Biochemist: A loop proline sits among the helices of this site on the Myb/SANT-like DNA-binding domain-containing protein of Pleurodeles waltl. Our binder is a nanobody, numbered sequentially along its chain.

The target is: MAAAFGERTPAFTAQELEKLVDGVLPQYTLVYGPPDQQVSAHQKKDIWRAIAKDVWTLGVHQRRGTHCRKRWEDIRRWSKKTAEAQLGMASQRGRGARRPMTPLMFRILAVAYPELDGRLRASQQTQGSEYTIILGTLHAVE

The starting nanobody is: EVQLVESGGGVVQPGGSLRLSCVASRISSNLSLMAWYRQTPGNQRDWLATIMPGDHTLYADSVKGRFTVSRDNAKNTVYLQMNSLRPEDTALYYCRDMKYDYWGQGTLVTVSS

Predicted starting complex, target first:
């Protein structure tokens, strides 16, 4: 907590995280997809700079492209680990407090980790989760 | 519902120019994150250019310096200006609303012969 205030680059707000994710997910294949579908390293830097400019339209803090990329990578990792813990997949799980999946995390999973998303949806479908129904609808393209 | 309609394709000699248009009909597409792709038979669609919020633009190396993407929000239209066209640019050209993953039907560009 204290580090964010004193470093001139405060922690991302919830709105900034939403905007960041809005910029990354539609372009996920260009940045992280199979090698023959990715853009060059130079073009990835341009994508991150453009995402940072879009996040800055919120007027909260001006972020660099590299900071947006690092924040995205952190929240992507966190989303994966949270999903694995909920499914009991992590070899080190079983000690932490249960952590709820958030709507933002489900959006990230659907794009970045579709196998985990599918397993989580199947698990929640047996529990009657309304979120699983919504994700299933989003998978029905056309 | 959103419908994207490309136009402006045609036959042009090498070295020529064409301007493609992509008009969003209906509501909800605000054109904030739009891209152009092209496809030749038997191949997947190749990304060419993206126009992002704030009119920031990105280009594939194969078209950088020759193609320019732009947007006119008043007309709900995105353009692809294609200059110095080569036979290798012959393809079906698509616009895509990347936020909602909508695609147009495509417009055919034939360069030469």

Structural biologist: Every structure and binding change here is a computed prediction, not a measurement. Each design mutates the best so far, the template.

Biochemist: Does Leu33Tyr with Pro53Ala strengthen the nanobody's hold?

Structural biologist: Yes, predicted binding strengthens greatly, making this the template. In CDR1, Leu33 lay against target Pro26 and Gln27; the tyrosine spans Asp22, Gly23 and Pro26. In CDR2, Ala53 loses most of proline's contact with target Asp54. A broad ring covering glycine and proline plausibly explains the gain, though neither mutation is isolated.

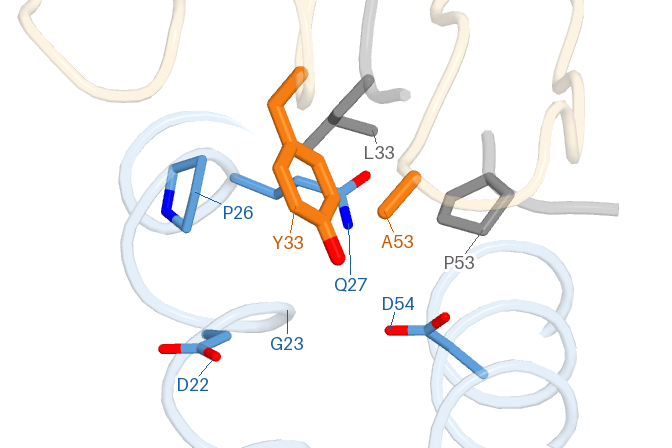
Leu33Tyr and Pro53Ala near target Asp22, Gly23, Pro26 and Asp54, with old side chains gray, new ones orange and target residues blue. Here and below, any dashes link polar atoms that lie close in one sampled model; the description keeps to bonds found in a majority of the models.

Biochemist: Which way does binding move with Met52Leu and Leu58Tyr?

Structural biologist: Sharply downward, in the prediction. In the template's CDR2, Met52 meets target Ala50 and Ile51, and Leu58 meets Asp46 and Ile47. The variant has no reliable placement, so crowding by branched leucine or bulky tyrosine is only a guess.

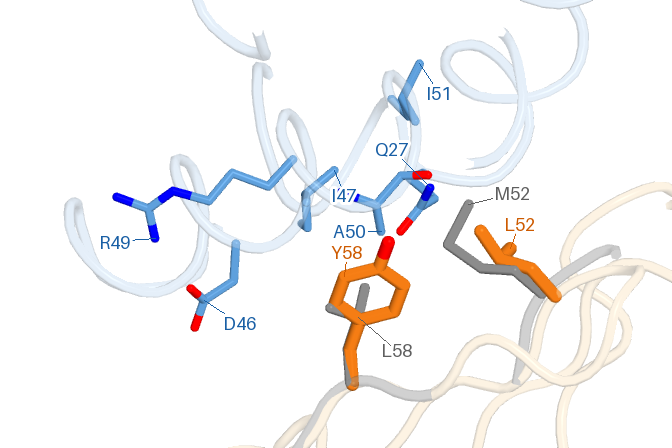
Met52Leu and Leu58Tyr overlaid on the template pose, near target Asp46, Ile47 and Ala50.

Biochemist: Do His56Ser and Leu58Ile make a weaker binder?

Structural biologist: A stronger one is predicted, and both carry forward. Binder position 56 trades histidine's contact with target Lys53 for serine's with Ala50. Ile58 still rests on target Asp46 and Ile47, though binder Tyr59 loses its backbone hydrogen bond to Gln43. Small serine may fit more easily against this helix.

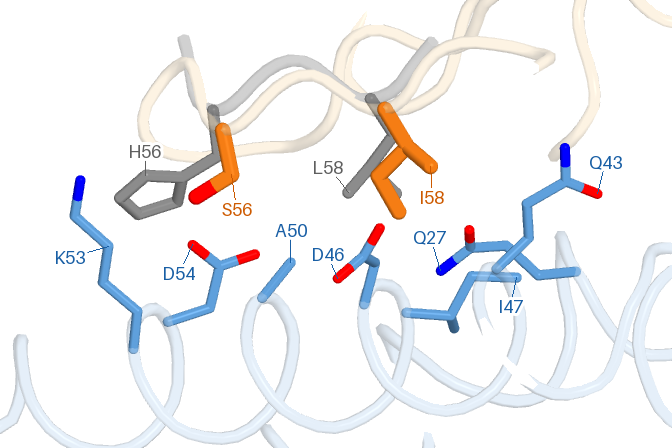
His56Ser and Leu58Ile beside target Asp46, Ile47, Ala50 and Lys53.

Biochemist: Do Tyr33Arg and Ser56Tyr tighten the hold?

Structural biologist: No, computed binding is much weaker, with no dependable pose. Arginine replaces the ring over target Gly23 and Pro26, while tyrosine adds bulk beside Ala50. Either could be responsible.

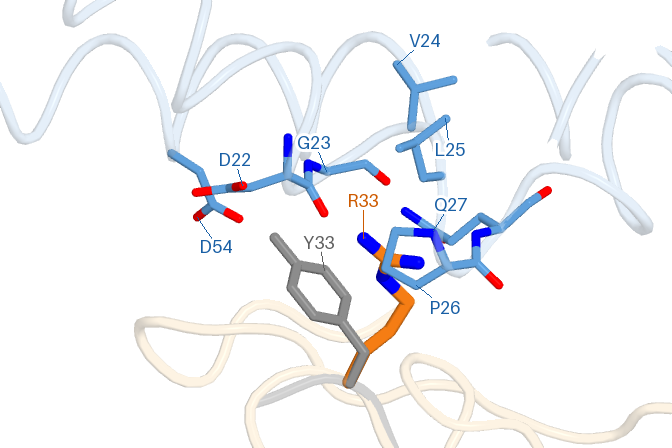
Tyr33Arg overlaid on the template pose, near target Asp22, Gly23 and Pro26.

Biochemist: What is the direction for Ile58Leu with Lys99Glu?

Structural biologist: Predicted binding falls steeply. The template's Ile58 contacts target Asp46 and Ile47, while Lys99 in CDR3 only grazes Pro26. The variant's placement is uncertain, but reversing a charge might be costly at a site with several aspartates.

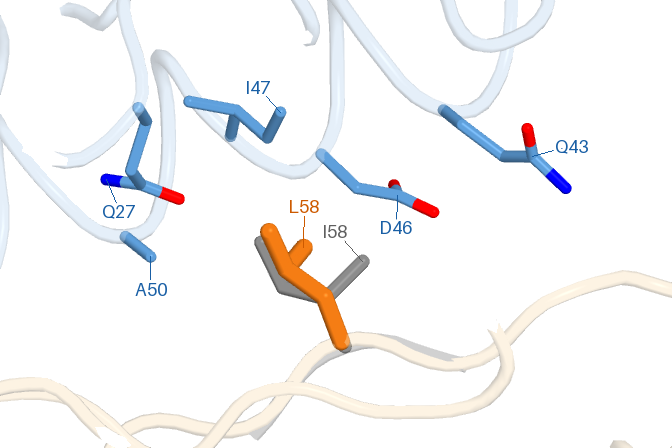
Ile58Leu overlaid on the template pose, near target Asp46 and Ile47.

Biochemist: Would Thr50Asp and Met52Thr weaken binding?

Structural biologist: Yes, severely in the model, and no convincing pose emerges. Binder Thr50 skims target Gln27 and Leu30, and Met52 spans Gln27 and Ala50. Aspartate may put charge in a greasy spot, while threonine lacks methionine's reach.

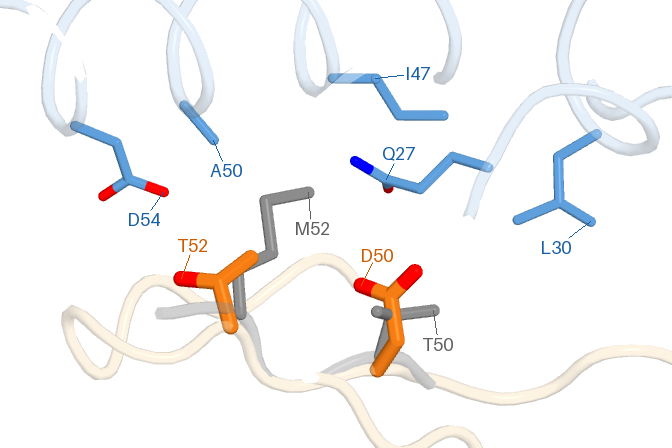
Thr50Asp and Met52Thr overlaid on the template pose, near target Gln27, Leu30 and Ala50.

Biochemist: Does Tyr33Trp with Ser56Asn strengthen binding?

Structural biologist: No, it is predicted to weaken greatly. Tryptophan keeps target Asp22 and Gly23 but exchanges Pro26 for Gln27, and Asn56 meets Lys53 instead of Ala50. Binder Trp47, Met52 and Met98 each lose some packing, suggesting a shifted fit that new contacts, including a salt bridge from binder Lys64 to target Asp46, cannot offset.

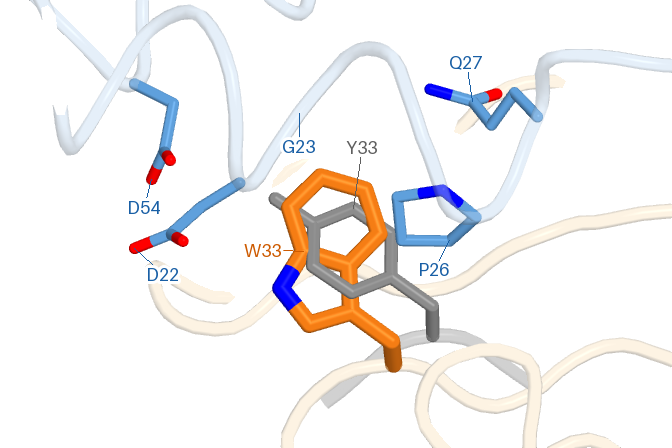
Tyr33Trp beside target Asp22, Gly23, Pro26 and Gln27.

Biochemist: Where do Ala53Pro and Gly54Glu take binding?

Structural biologist: Upward, by prediction, giving a new template. Restored Pro53 sits against target Asp54, which Ala53 and Gly54 only brushed. Binder Glu54 reaches target Lys53 and Thr57, despite the nearby negative charge of Asp54. Binder Tyr33 also gains target Gln27, and Tyr59 regains its backbone bond. Proline's rigidity and glutamate's reach may both help.

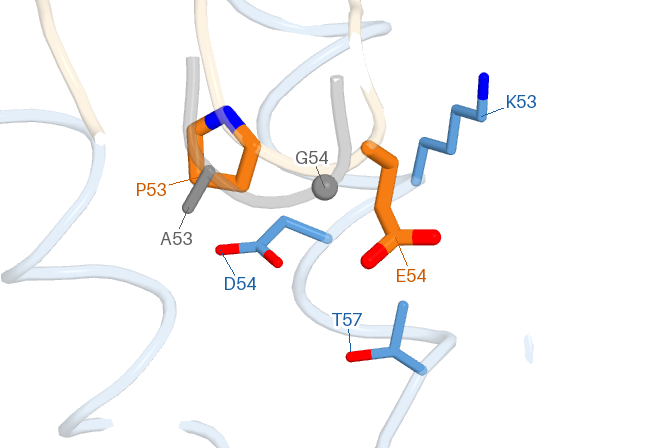
Ala53Pro and Gly54Glu beside target Lys53, Asp54 and Thr57.

Biochemist: Is the binder weaker with Tyr33Gln and Ile58Phe?

Structural biologist: Yes, much weaker as modelled, with no trustworthy pose. Glutamine removes the aromatic face over target Gly23 and Pro26, and phenylalanine may be too large against Asp46 and Ile47.

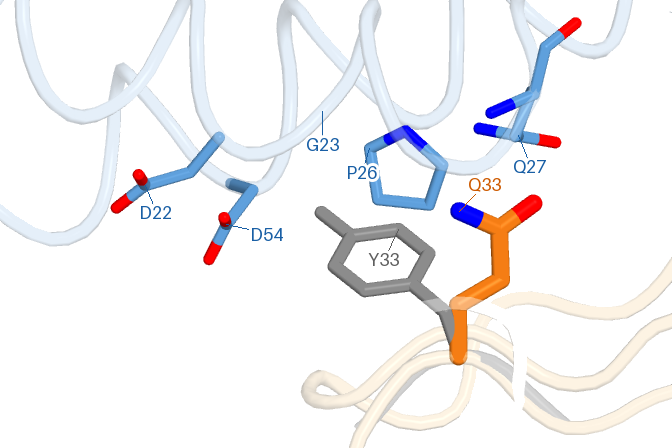
Tyr33Gln overlaid on the template pose, near target Gly23, Pro26 and Gln27.

Biochemist: Do Tyr33Ala and Tyr59Lys improve the hold?

Structural biologist: No, expected binding drops sharply, and the pose is unresolved. Alanine presumably cannot cover tyrosine's patch around target Pro26. Binder Tyr59 bonds to target Gln43 through its backbone, so lysine's effect is harder to judge.

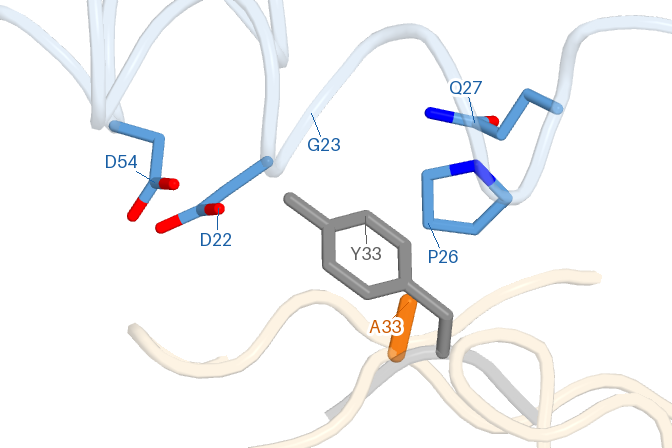
Tyr33Ala beside target Asp22, Gly23, Pro26 and Gln27.

Biochemist: Which direction for Pro53Asn with Lys99Phe?

Structural biologist: Far downward in the prediction. Asn53 keeps contact with target Asp54 and adds a hydrogen bond, and Phe99 leans on Pro26, which lysine hardly reached. However, binder Tyr33 loses target Gln27, and Glu54 loses Lys53. Perhaps proline holds CDR2 in a useful shape.

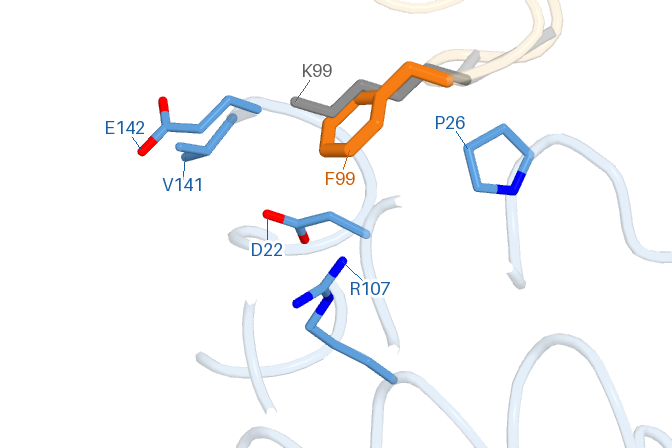
Lys99Phe beside target Asp22, Pro26 and Arg107.

Biochemist: Might Met52Asn and Ile58Phe weaken it?

Structural biologist: Yes, the computed loss is large. Asparagine is shorter and more polar than the methionine spanning target Gln27 and Ala50, and phenylalanine again enlarges the residue facing Ile47. Without a credible pose, both explanations are tentative.

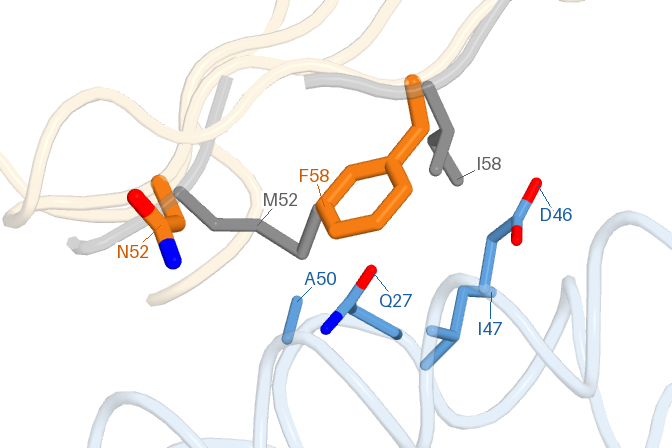
Met52Asn and Ile58Phe overlaid on the template pose, near target Gln27, Ile47 and Ala50.

Biochemist: Does Thr50Val with Met98Trp strengthen binding?

Structural biologist: No, predicted binding is far poorer, with no settled placement. Flexible Met98 in CDR3 fits against target Pro26, Gln27 and Leu30, where a rigid indole may not. Valine also removes binder Thr50's hydroxyl at that patch's edge.

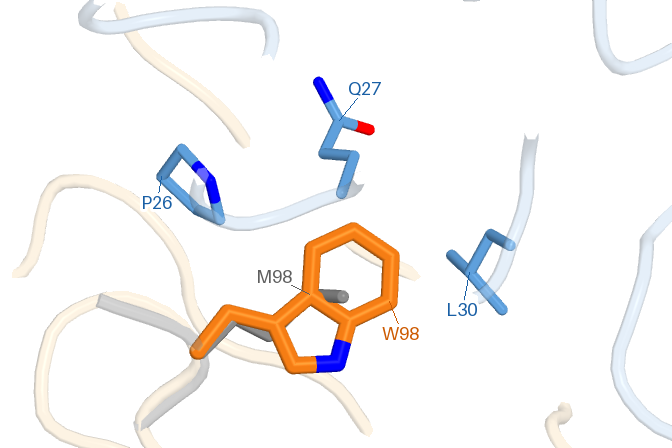
Met98Trp overlaid on the template pose, near target Pro26, Gln27 and Leu30.

Biochemist: How does binding shift with Tyr59Thr and Met98Gln?

Structural biologist: No real shift is predicted, so the template stays. Thr59 preserves the backbone bond to target Gln43. Gln98 gives up target Gln27 and Leu30 but stays on Pro26 and hydrogen-bonds to its backbone, possibly compensating.

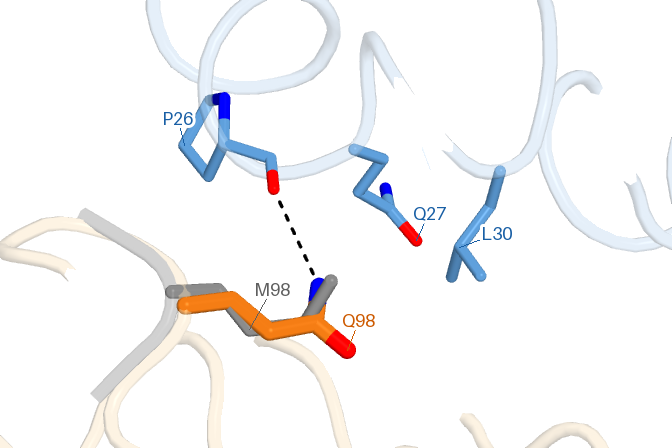
Met98Gln beside target Pro26, Gln27 and Leu30.

Biochemist: Do Pro53Gly and Ile58Val make it weaker?

Structural biologist: Yes, far weaker in the model. Glycine nearly loses proline's contact with target Asp54, while valine retains Asp46 and Ile47. Binder Tyr33 and Met52 both lose target Gln27, perhaps because a looser loop or shorter side chain alters the seating.

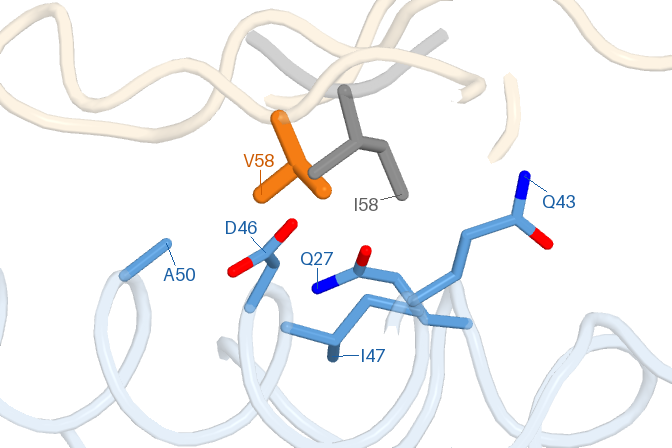
Ile58Val beside target Asp46 and Ile47.

Biochemist: Is the hold stronger with Glu54Asp and Ser56Asn?

Structural biologist: No, it is predicted to be much weaker. The shorter aspartate loses target Lys53 and Thr57 yet remains near the target's Asp54, probably keeping the repulsion without the packing. Asn56 leaves target Ala50 to hydrogen-bond with Lys53, and binder Pro53 loses its packing.

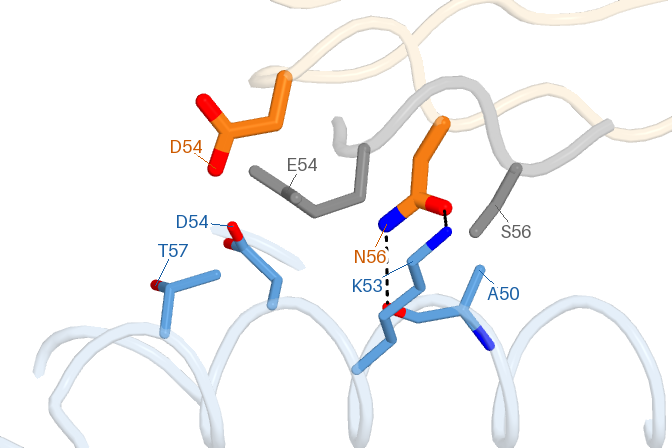
Glu54Asp and Ser56Asn beside target Ala50, Lys53, Asp54 and Thr57.

Biochemist: Which way with Ile58Leu and Tyr100Asn?

Structural biologist: Neither; computed binding is about level, and the template stands. Leu58 keeps target Asp46 and Ile47 and adds Gln43, while binder position 100 makes no lasting contact either way. Leucine's acceptability here casts suspicion on Lys99Glu earlier, although that template differed.

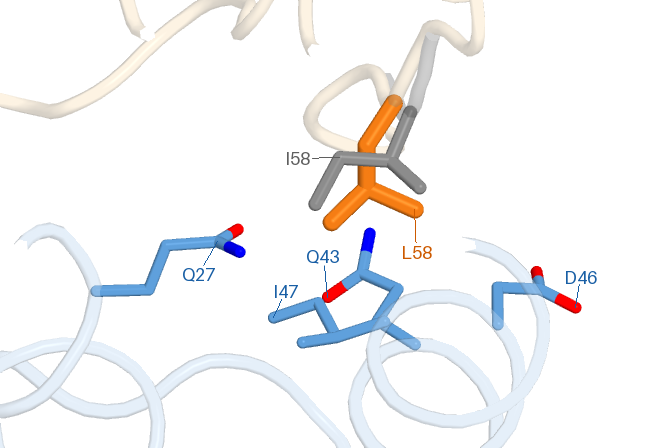
Ile58Leu beside target Gln43, Asp46 and Ile47.

Biochemist: Would Glu54Asp with Lys99Arg weaken the binder?

Structural biologist: Yes, greatly, according to the prediction. The aspartate loses target Thr57 but touches Ala50 and forms a salt bridge with Lys53. Arg99 presses on target Pro26, which lysine grazed, and pairs with Asp22, but approaches positive Arg107. Binder Tyr33, Trp47 and Ser56 all lose contacts, which may outweigh the salt bridges.

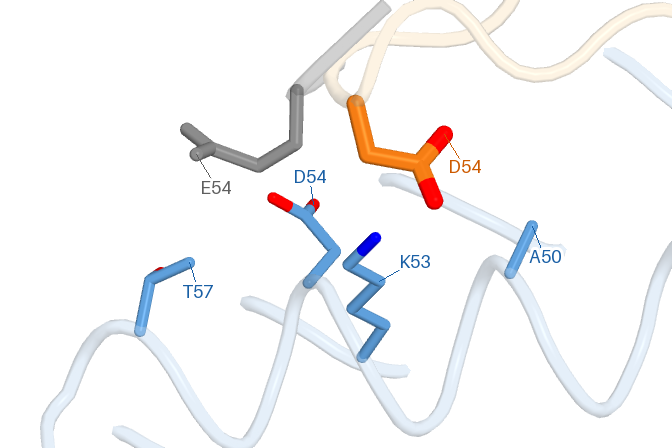
Glu54Asp beside target Ala50, Lys53, Asp54 and Thr57.

Biochemist: Which design comes out best?

Structural biologist: The one carrying Leu33Tyr, Gly54Glu, His56Ser and Leu58Ile, with Pro53 restored. It is predicted to bind far better than the start, with a confidently modelled interface.

Its sequence is: EVQLVESGGGVVQPGGSLRLSCVASRISSNLSYMAWYRQTPGNQRDWLATIMPEDSTIYADSVKGRFTVSRDNAKNTVYLQMNSLRPEDTALYYCRDMKYDYWGQGTLVTVSS

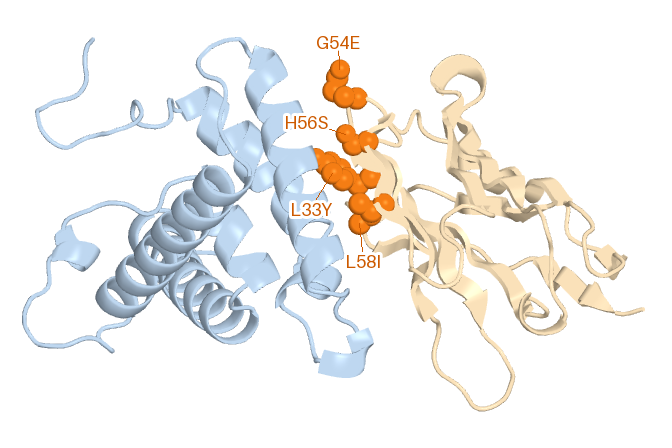
The final complex, target pale blue and binder pale orange, with side chains that differ from the start as orange spheres.

Biochemist: What does this target want from a binder?

Structural biologist: The predictions favor tyrosine at binder position 33, covering target Asp22, Gly23, Pro26 and Gln27, with flexible methionine or glutamine at 98. Along the target helix they favor the binder's long Met52, rigid Pro53, far-reaching Glu54, small Ser56, and isoleucine or leucine at 58. Binder position 59 bonds through its backbone and accepts tyrosine or threonine. In the framework, left unmutated, Trp47 covers target Leu30, Val39 and Gln43, and Gln44 hydrogen-bonds to target Asp36.

They disfavor replacing binder Tyr33 or Met52, shortening Glu54, putting large rings at 56, 58 or 98, and gaining salt bridges at the expense of packing. Designs altering Thr50 or Lys99 also fare poorly. Because the mutations come in pairs, each single-position preference remains an inference.